# Mutating a nanobody against a Streptomyces carrier domain

The target is a carrier domain-containing protein from Streptomyces.

Target sequence: MNIREEVVTVLRGIGFRDDELTDGTVLAADLGIDSTELVEIVVALEQHFGIRVDMDEEGAFRTFGDLVACADRLMSVREG

Starting nanobody, numbered sequentially along the chain: EVQLVESGGGLVQAGGSLRLSCVASGIILDSLILAWYRQPPGNERDWVATILGGIKRYADSVKGRFTVSRDNAKNTLYLQMNSLEPEDTATYYCWDFDRDIWGQGTLVTVSS

In silico complex, binder last:
Amino acid sequence: MNIREEVVTVLRGIGFRDDELTDGTVLAADLGIDSTELVEIVVALEQHFGIRVDMDEEGAFRTFGDLVACADRLMSVREG
Amino acid sequence: EVQLVESGGGLVQAGGSLRLSCVASGIILDSLILAWYRQPPGNERDWVATILGGIKRYADSVKGRFTVSRDNAKNTLYLQMNSLEPEDTATYYCWDFDRDIWGQGTLVTVSS
């Protein structure tokens, strides 16, 4: 499973383009994602990967790369 | 049998309005991600709008003109299209991302 490609797949389902999704892409400033939208995106990732994200433990998700890193880490623990 | 069926397309003058419907059968339309796409003649399928849970997102080209909504009682996803322009001419499809199913499409033609 390619975690990054699966995160991209979810974000494409809500209208983001591949070319705007790089590790440094800032979710709020570059994509216009507010805190309510971020919560829903995290829920979508939880459902897609079958993981549970504790947003208090994970801290702030500032960039697209933060989302990928979170999914990658949680999938490693679940599968490992 | 699980399917999505779009309706409400047709011929409309520029500046007019249409409301598209996408009715689900064989499932409850409760997916987290539900979307509208469109395919202009001779072109690729383009994203139009998505419901993500309680949040609505729109392509820049349709913001302020189109509204996506869901009526759970009718098991239906809607796209209200106002201030239509010739560039909106396309076959419109609904998509249930969670289940990865598409409708067969409804044609919208906007004349100048």

Every structure and outcome here is a prediction, and none comes from a binding measurement.

## 1. Thr50Met

Thr50Met greatly reduces predicted binding. In the starting design, Thr50 of the nanobody's CDR2 loop hydrogen-bonds to the backbone of target Gly13 and rests against target Ile14. Methionine is longer and has no hydroxyl, so it may both crowd this spot and forfeit the bond. The mutant has no reliable bound model in which to check that, and Thr50 stays.

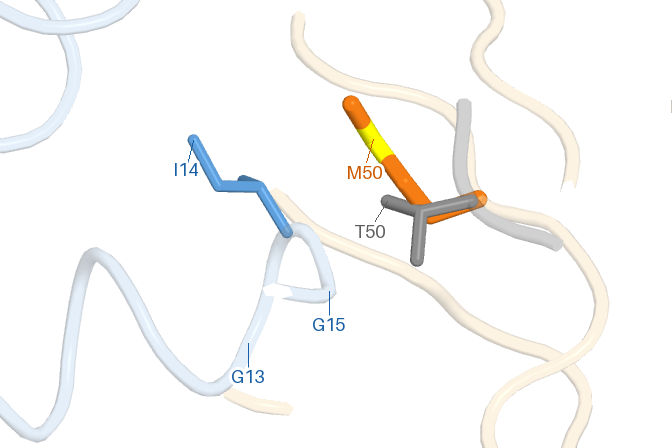
Thr50Met beside target Gly13, Ile14 and Gly15, with the old side chain in gray, the new one in orange and target residues in blue. Each close-up shows one of several predicted models, with close polar atoms joined by dashes; some don't hold up in repeat predictions, and the text doesn't count them.

## 2. Arg57Met + Asp98Gln

With Arg57Met + Asp98Gln, the nanobody is expected to be a much weaker binder. Arg57 in CDR2 had hydrogen-bonded to the backbone of target Ile14 and lain against Ile14 and Phe16, while Asp98 in CDR3 had bonded to target Gln47. Methionine can imitate arginine's greasy stem but not its polar tip. Still, the mutant cannot be placed with confidence, and this pair alone cannot tell us which mutation is responsible.

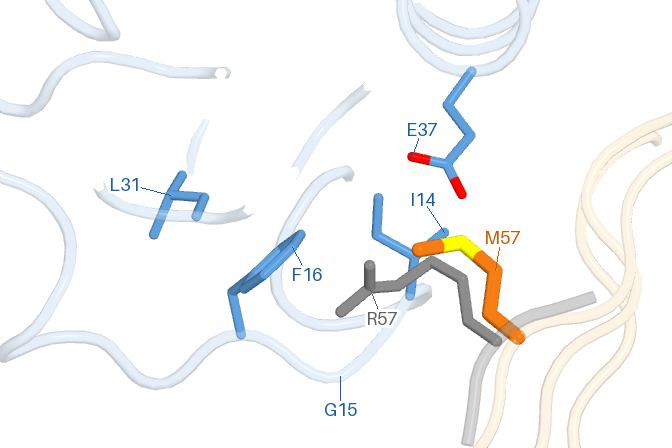
Arg57Met near target Ile14, Gly15, Phe16 and Glu37.

## 3. Ile55Arg

The Ile55Arg mutant ranks lower than the starting design. Ile55 in CDR2 lies across target Thr36, Glu37 and Glu40. Arginine forms salt bridges with target Asp34 and Glu37 but leaves Thr36 and Glu40, and the bond from binder Asp98 to target Gln47 also goes. Even on this acidic patch, the fit of isoleucine seems to be worth more than a complementary charge.

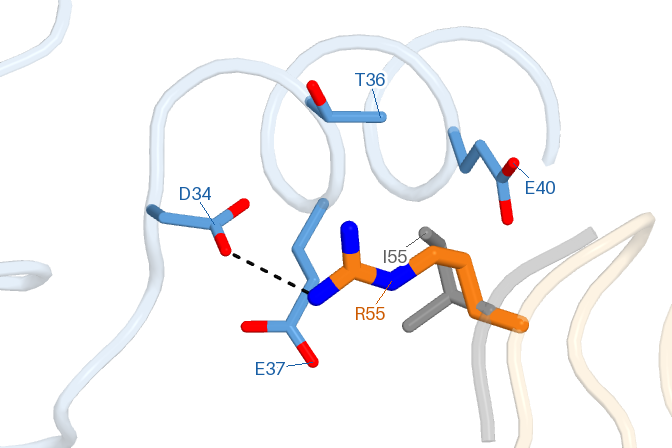
Ile55Arg with target Asp34, Thr36, Glu37 and Glu40.

## 4. Phe97Ser

Phe97Ser leaves predicted binding essentially unchanged. The CDR3 phenylalanine covers target Thr9, Val10 and Gly13, whereas serine only grazes target His48. Meanwhile, binder Ile33 picks up target Val10 and Gly13, and the backbone of binder Asp30 bonds to target Gln47. These gains may offset the missing ring, but the mutation is not carried forward.

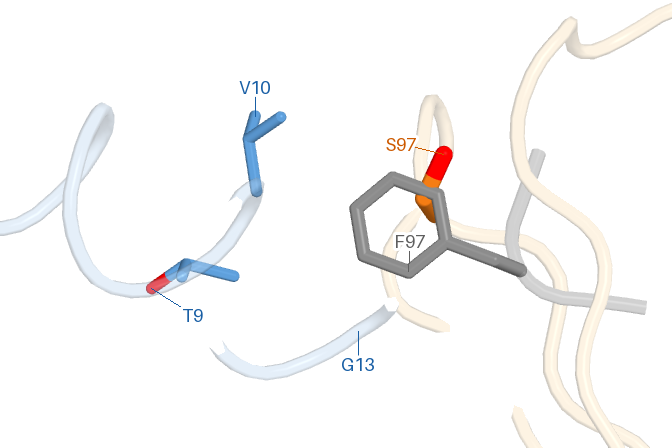
Phe97Ser next to target Thr9, Val10 and Gly13.

## 5. Phe97His

Computed binding goes down with Phe97His. Histidine keeps a ring against target Thr9 and Val10 and adds a hydrogen bond to the Thr9 backbone, though it no longer touches target Gly13. Lost coverage alone is a poor explanation, since serine gave up more at no cost. Perhaps the new bond does not repay the removal of water from a polar ring.

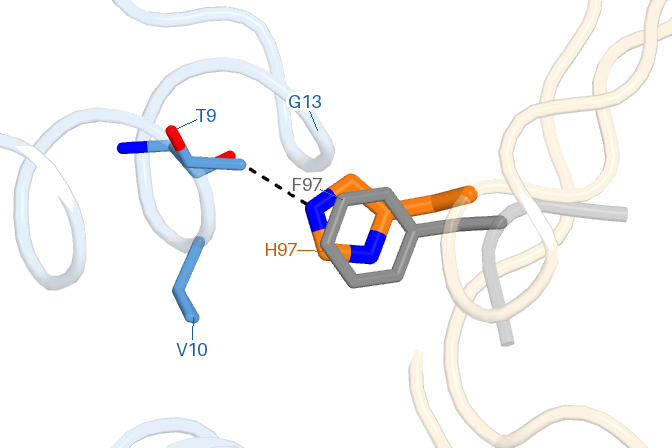
Phe97His against target Thr9, Val10 and Gly13.

## 6. Leu32Arg + Gly53Thr

Together, Leu32Arg + Gly53Thr are expected to reduce affinity. Leu32 in CDR1 sits on target Val43 and Ala44, and arginine keeps Val43 while trading Ala44 for a hydrogen bond to target Gln47. In CDR2, Gly53 hardly reaches target Glu40, but threonine presses on it and bonds to it. The added polar contacts bring no net benefit, and the two mutations' effects cannot be separated.

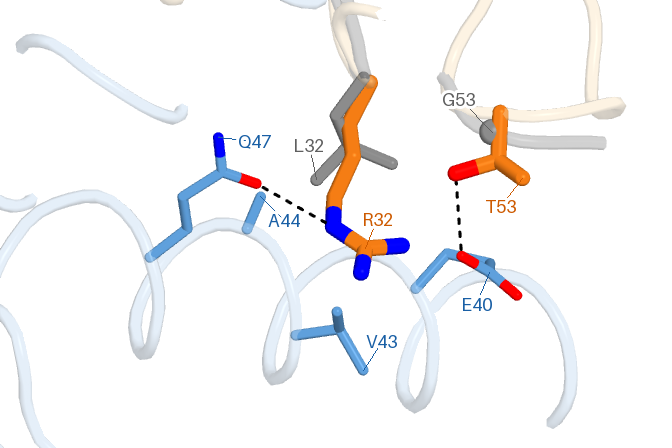
Leu32Arg + Gly53Thr with target Glu40, Val43, Ala44 and Gln47.

## 7. Gly54Arg

Gly54Arg ranks about level with the starting design. This CDR2 glycine only brushes target Glu40, and arginine turns that into a salt bridge. Exposed charges are already well satisfied by water, which may be why pairing them earns so little. The starting nanobody remains the best design so far.

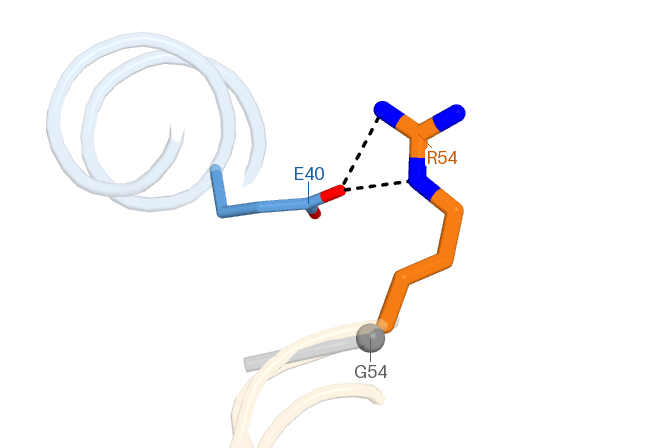
Gly54Arg beside target Glu40.

## 8. Ile33Leu

Predicted binding is improved by Ile33Leu. In CDR1, isoleucine touches target Ile14, while leucine settles on target Val10 and Gly13. Its neighbors adjust too: framework Trp47 gains a hydrogen bond to the Gly13 backbone, binder Trp95 meets target Thr9, and binder Leu32 meets target Gln47, although binder Asp98 loses its bond to Gln47.

Leucine is as hydrophobic as isoleucine but branches one carbon farther from the backbone, which may let the surrounding residues seat better on the target helix. This mutant becomes the best design so far.

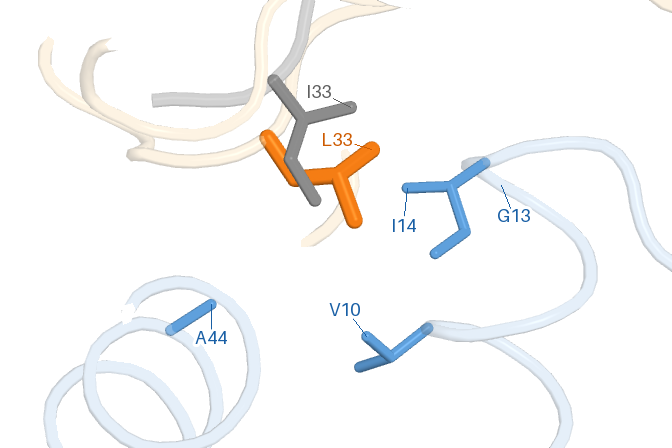
Ile33Leu among target Val10, Gly13, Ile14 and Ala44.

## 9. Gly53Ile

Adding Gly53Ile to the Leu33 design makes for a weaker predicted binder. Where glycine scarcely met target Glu40, isoleucine contacts both Glu40 and Val43, and binder Asp98 regains its bond to target Gln47. These gains do not explain the drop. The CDR2 turn may need glycine's flexibility, which would also fit the earlier mutant containing Gly53Thr.

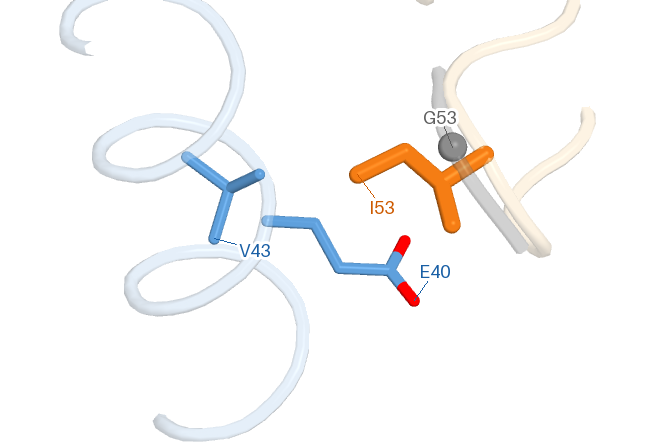
Gly53Ile near target Glu40 and Val43.

## 10. Ser31Phe + Phe97Leu

The double mutant Ser31Phe + Phe97Leu ranks below the best design so far. At position 31 in CDR1, phenylalanine makes only the glancing contact with target Gln47 that serine did. Leu97 touches target Thr9, Val10 and His48, just as Phe97 does in the Leu33 design. The visible losses lie elsewhere: binder Leu32 leaves target Ala44, and binder Trp47 loses its bond to target Gly13. Either mutation could be behind them.

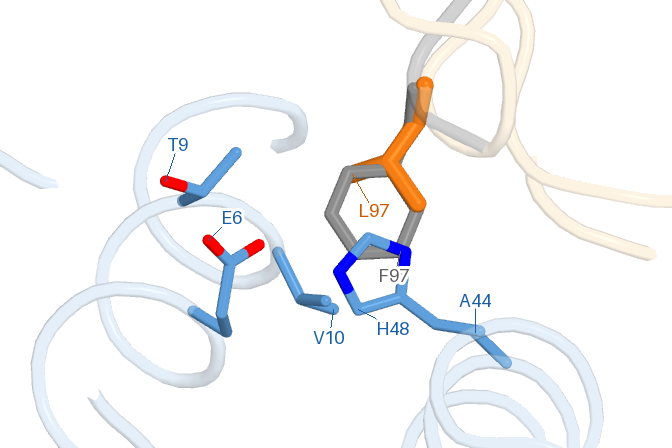
Phe97Leu with target Glu6, Thr9, Val10, Ala44 and His48.

## 11. Leu32Ala + Phe97Asn

Leu32Ala + Phe97Asn is expected to enhance affinity. Alanine gives up leucine's packing on target Val43, Ala44 and Gln47 but keeps the backbone hydrogen bond to Gln47. Asn97 leaves target Thr9 and Val10 and bonds to the backbone of target Ala44. It also lies against target His48, bonding to it through both side chain and backbone. Binder Leu33 now reaches target Ile14 and Ala44, and binder Trp47 closes onto target Gly13.

A compact amide that can both donate and accept hydrogen bonds plausibly suits this polar helix end, and less bulk may allow a closer approach. The credit belongs to the pair, and both mutations are carried forward.

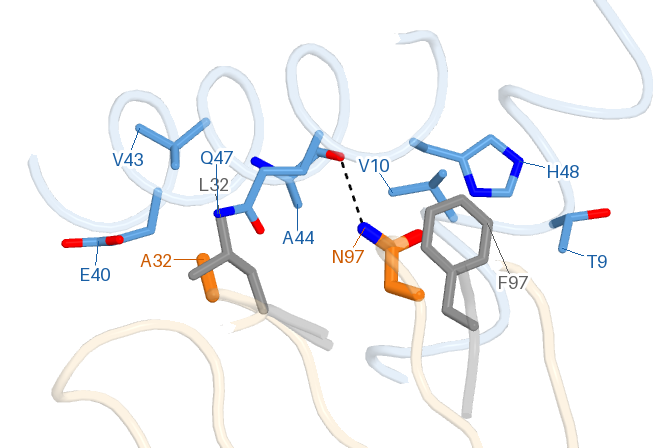
Leu32Ala + Phe97Asn with target Thr9, Val10, Val43, Ala44, Gln47 and His48.

## 12. Arg57Gln + Asn97Asp

Computed binding falls sharply with Arg57Gln + Asn97Asp, and no dependable pose emerges. In the best design so far, Arg57 forms a salt bridge with target Glu37 as well as holding the backbone of target Ile14. Glutamine is shorter and uncharged. Aspartate has asparagine's shape, but its side chain cannot donate a hydrogen bond to the carbonyl of target Ala44. The pair also makes the nanobody more negative against an acidic target, and either mutation could account for the loss.

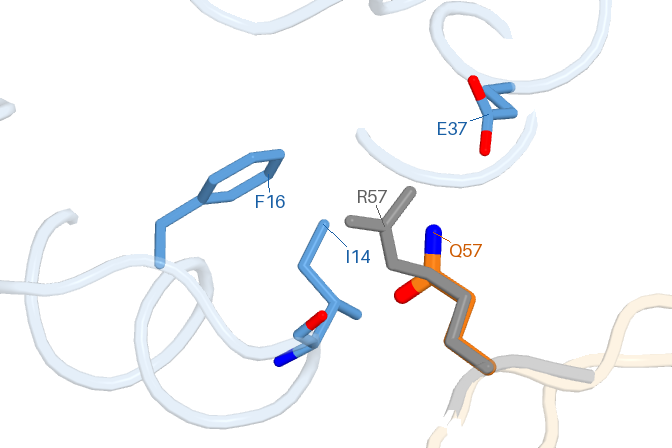
Arg57Gln laid onto the earlier design's pose, near target Ile14, Phe16 and Glu37.

## 13. Asn97Arg

On its own, Asn97Arg ranks far lower than the best design so far. Arginine forms a salt bridge with target Glu6, touches target Thr9 and keeps a hydrogen bond to target His48. However, the bond to the backbone of target Ala44 disappears, as does the backbone link from position 97 to His48. Binder Leu33 also leaves Ala44. The long side chain apparently cannot reproduce asparagine's close-range geometry.

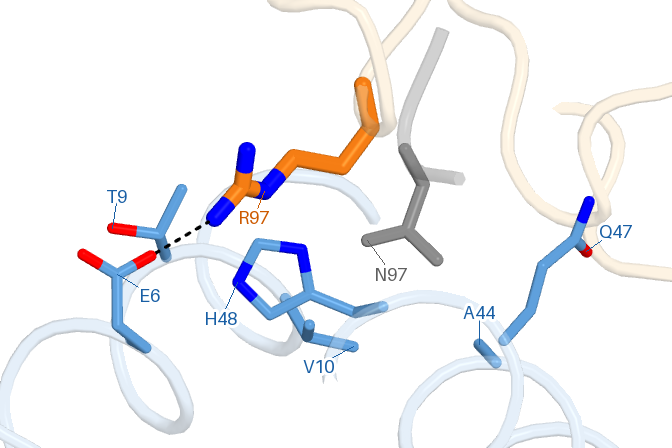
Asn97Arg with target Glu6, Thr9, Val10, Ala44, Gln47 and His48.

## 14. Asn97His

Asn97His is also expected to be a much weaker binder. The ring lies on target Thr9, Val10 and His48, much as phenylalanine did, but makes none of asparagine's hydrogen bonds. Binder Leu33 loses target Ala44, and binder Trp47 loses its hold on target Gly13. Polarity alone seems insufficient here, since the polar atoms must also sit in the right places. Asn97 stays.

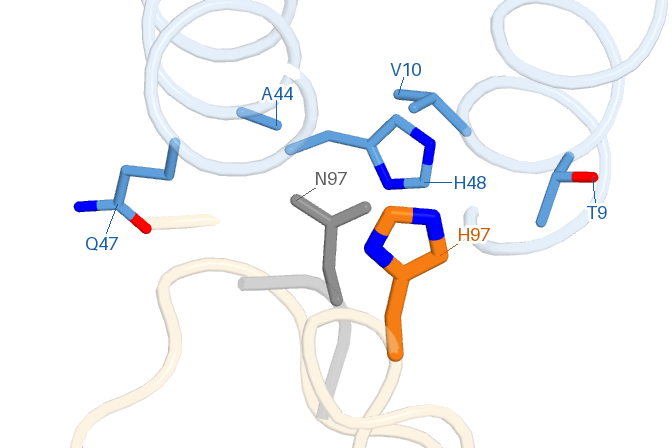
Asn97His with target Thr9, Val10, Ala44, Gln47 and His48.

## 15. Ile55Leu

Ile55Leu reduces predicted binding. Isoleucine now contacts target Thr36 and Glu37, while leucine keeps only Glu37. Arginine at this position also lost Thr36, suggesting that isoleucine's branch near the backbone is what fills that corner. The swap that helped at position 33 does not transfer to position 55.

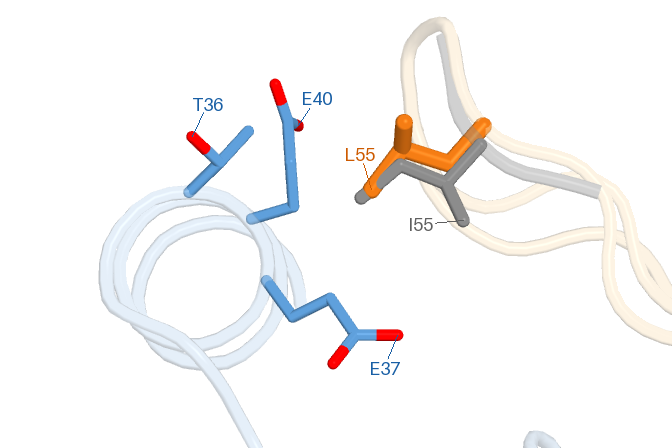
Ile55Leu beside target Thr36, Glu37 and Glu40.

## 16. Leu33Ile

Restoring the starting residue with Leu33Ile sends computed binding far down. Both side chains touch target Val10, Gly13, Ile14 and Ala44, so the visible difference is in their surroundings. Despite some new packing elsewhere, binder Trp47 loses its bond and contact with target Gly13, and binder Asn97 loses its bond to target Ala44. This supports the idea that leucine's shape lets its neighbors reach the target backbone, and Leu33 is retained.

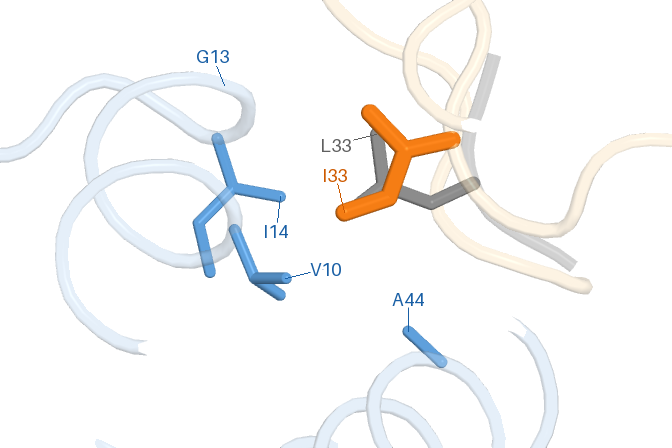
Leu33Ile among target Val10, Gly13, Ile14 and Ala44.

## 17. Asp98Gln

As a single mutation, Asp98Gln improves predicted binding. Aspartate at this stage merely rests against target Gln47, whereas glutamine keeps that contact and adds a hydrogen bond. Its extra reach and neutral amide probably make it a better partner on an acidic protein. The mutation joins the best design so far.

This result also points to Arg57Met as the likelier problem in mutant 2, although the surrounding sequence has changed since then.

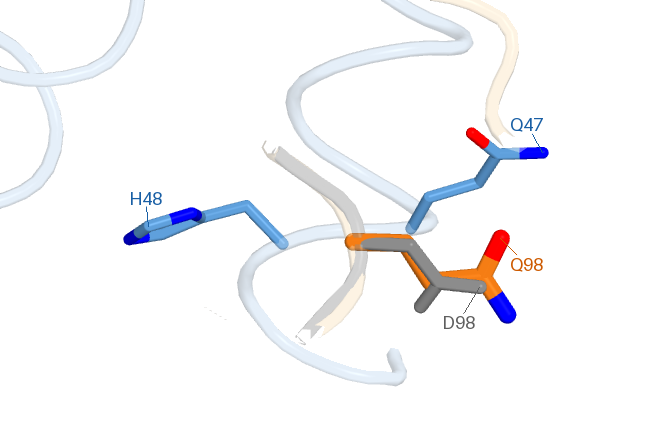
Asp98Gln next to target Gln47 and His48.

## 18. Trp95Val

Predicted binding is greatly reduced by Trp95Val. The CDR3 tryptophan leans on target Thr9, while valine makes no lasting contact with the target. The effects spread: binder Ala32 loses its bond to target Gln47, binder Leu33 leaves target Ala44, and framework Tyr37 loses a bond to the backbone of target Gly13. CDR2 gains some packing, but the large ring appears to support the interface well beyond its own contact. Trp95 stays.

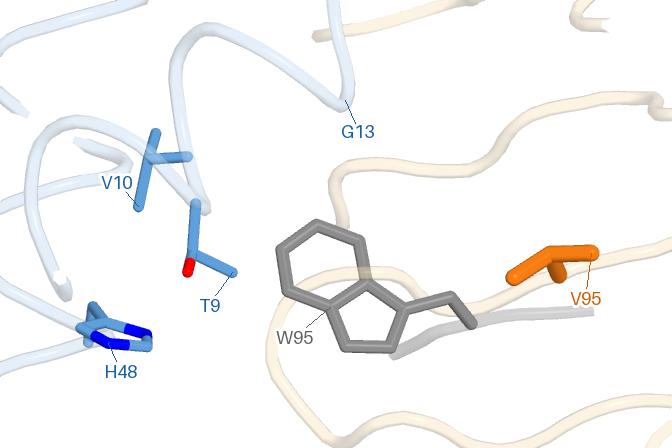
Trp95Val near target Thr9, Val10, Gly13 and His48.

## The final design

The best design overall is mutant 17, which carries Leu32Ala + Ile33Leu + Phe97Asn + Asp98Gln. It ranks far higher than the starting nanobody, and its interface is predicted with confidence.

Final sequence: EVQLVESGGGLVQAGGSLRLSCVASGIILDSALLAWYRQPPGNERDWVATILGGIKRYADSVKGRFTVSRDNAKNTLYLQMNSLEPEDTATYYCWDNQRDIWGQGTLVTVSS

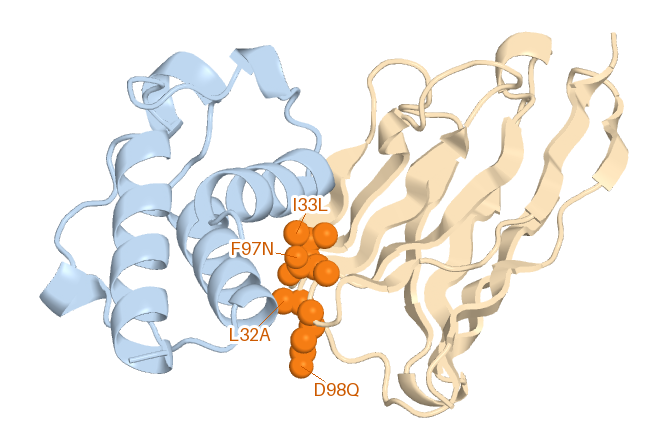
The whole final complex, with the target in pale blue, the nanobody in pale orange and the side chains that differ from the start as orange spheres.

## What this target wants from a binder

The predictions favor a close grip on the target backbone at Gly13 and Ile14. Binder Tyr37, Trp47 and Thr50 hydrogen-bond to Gly13, and binder Arg57 bonds to Ile14 while pairing with target Glu37. Keep a small hydroxyl side chain at position 50 and probably arginine at 57, though that residue was only replaced in double mutants.

Around this core, the models prefer specific hydrophobic shapes: leucine at 33 against target Ile14 and Ala44, isoleucine at 55 against target Thr36 and Glu37, and tryptophan at 95 against target Thr9. At the helix end formed by target Ala44, Gln47 and His48, they favor neutral amides, with asparagine at 97 (introduced alongside alanine at 32) and glutamine at 98.

The predictions argue against bulk at binder positions 50 and 53, against replacing Asn97 with a ring or a long side chain, and against shrinking Trp95. Arginines that formed new salt bridges at positions 54, 55 and 97 never improved computed binding, despite the target's acidity. Favor side chains that fit closely and leave their neighbors' hydrogen bonds to the target backbone intact.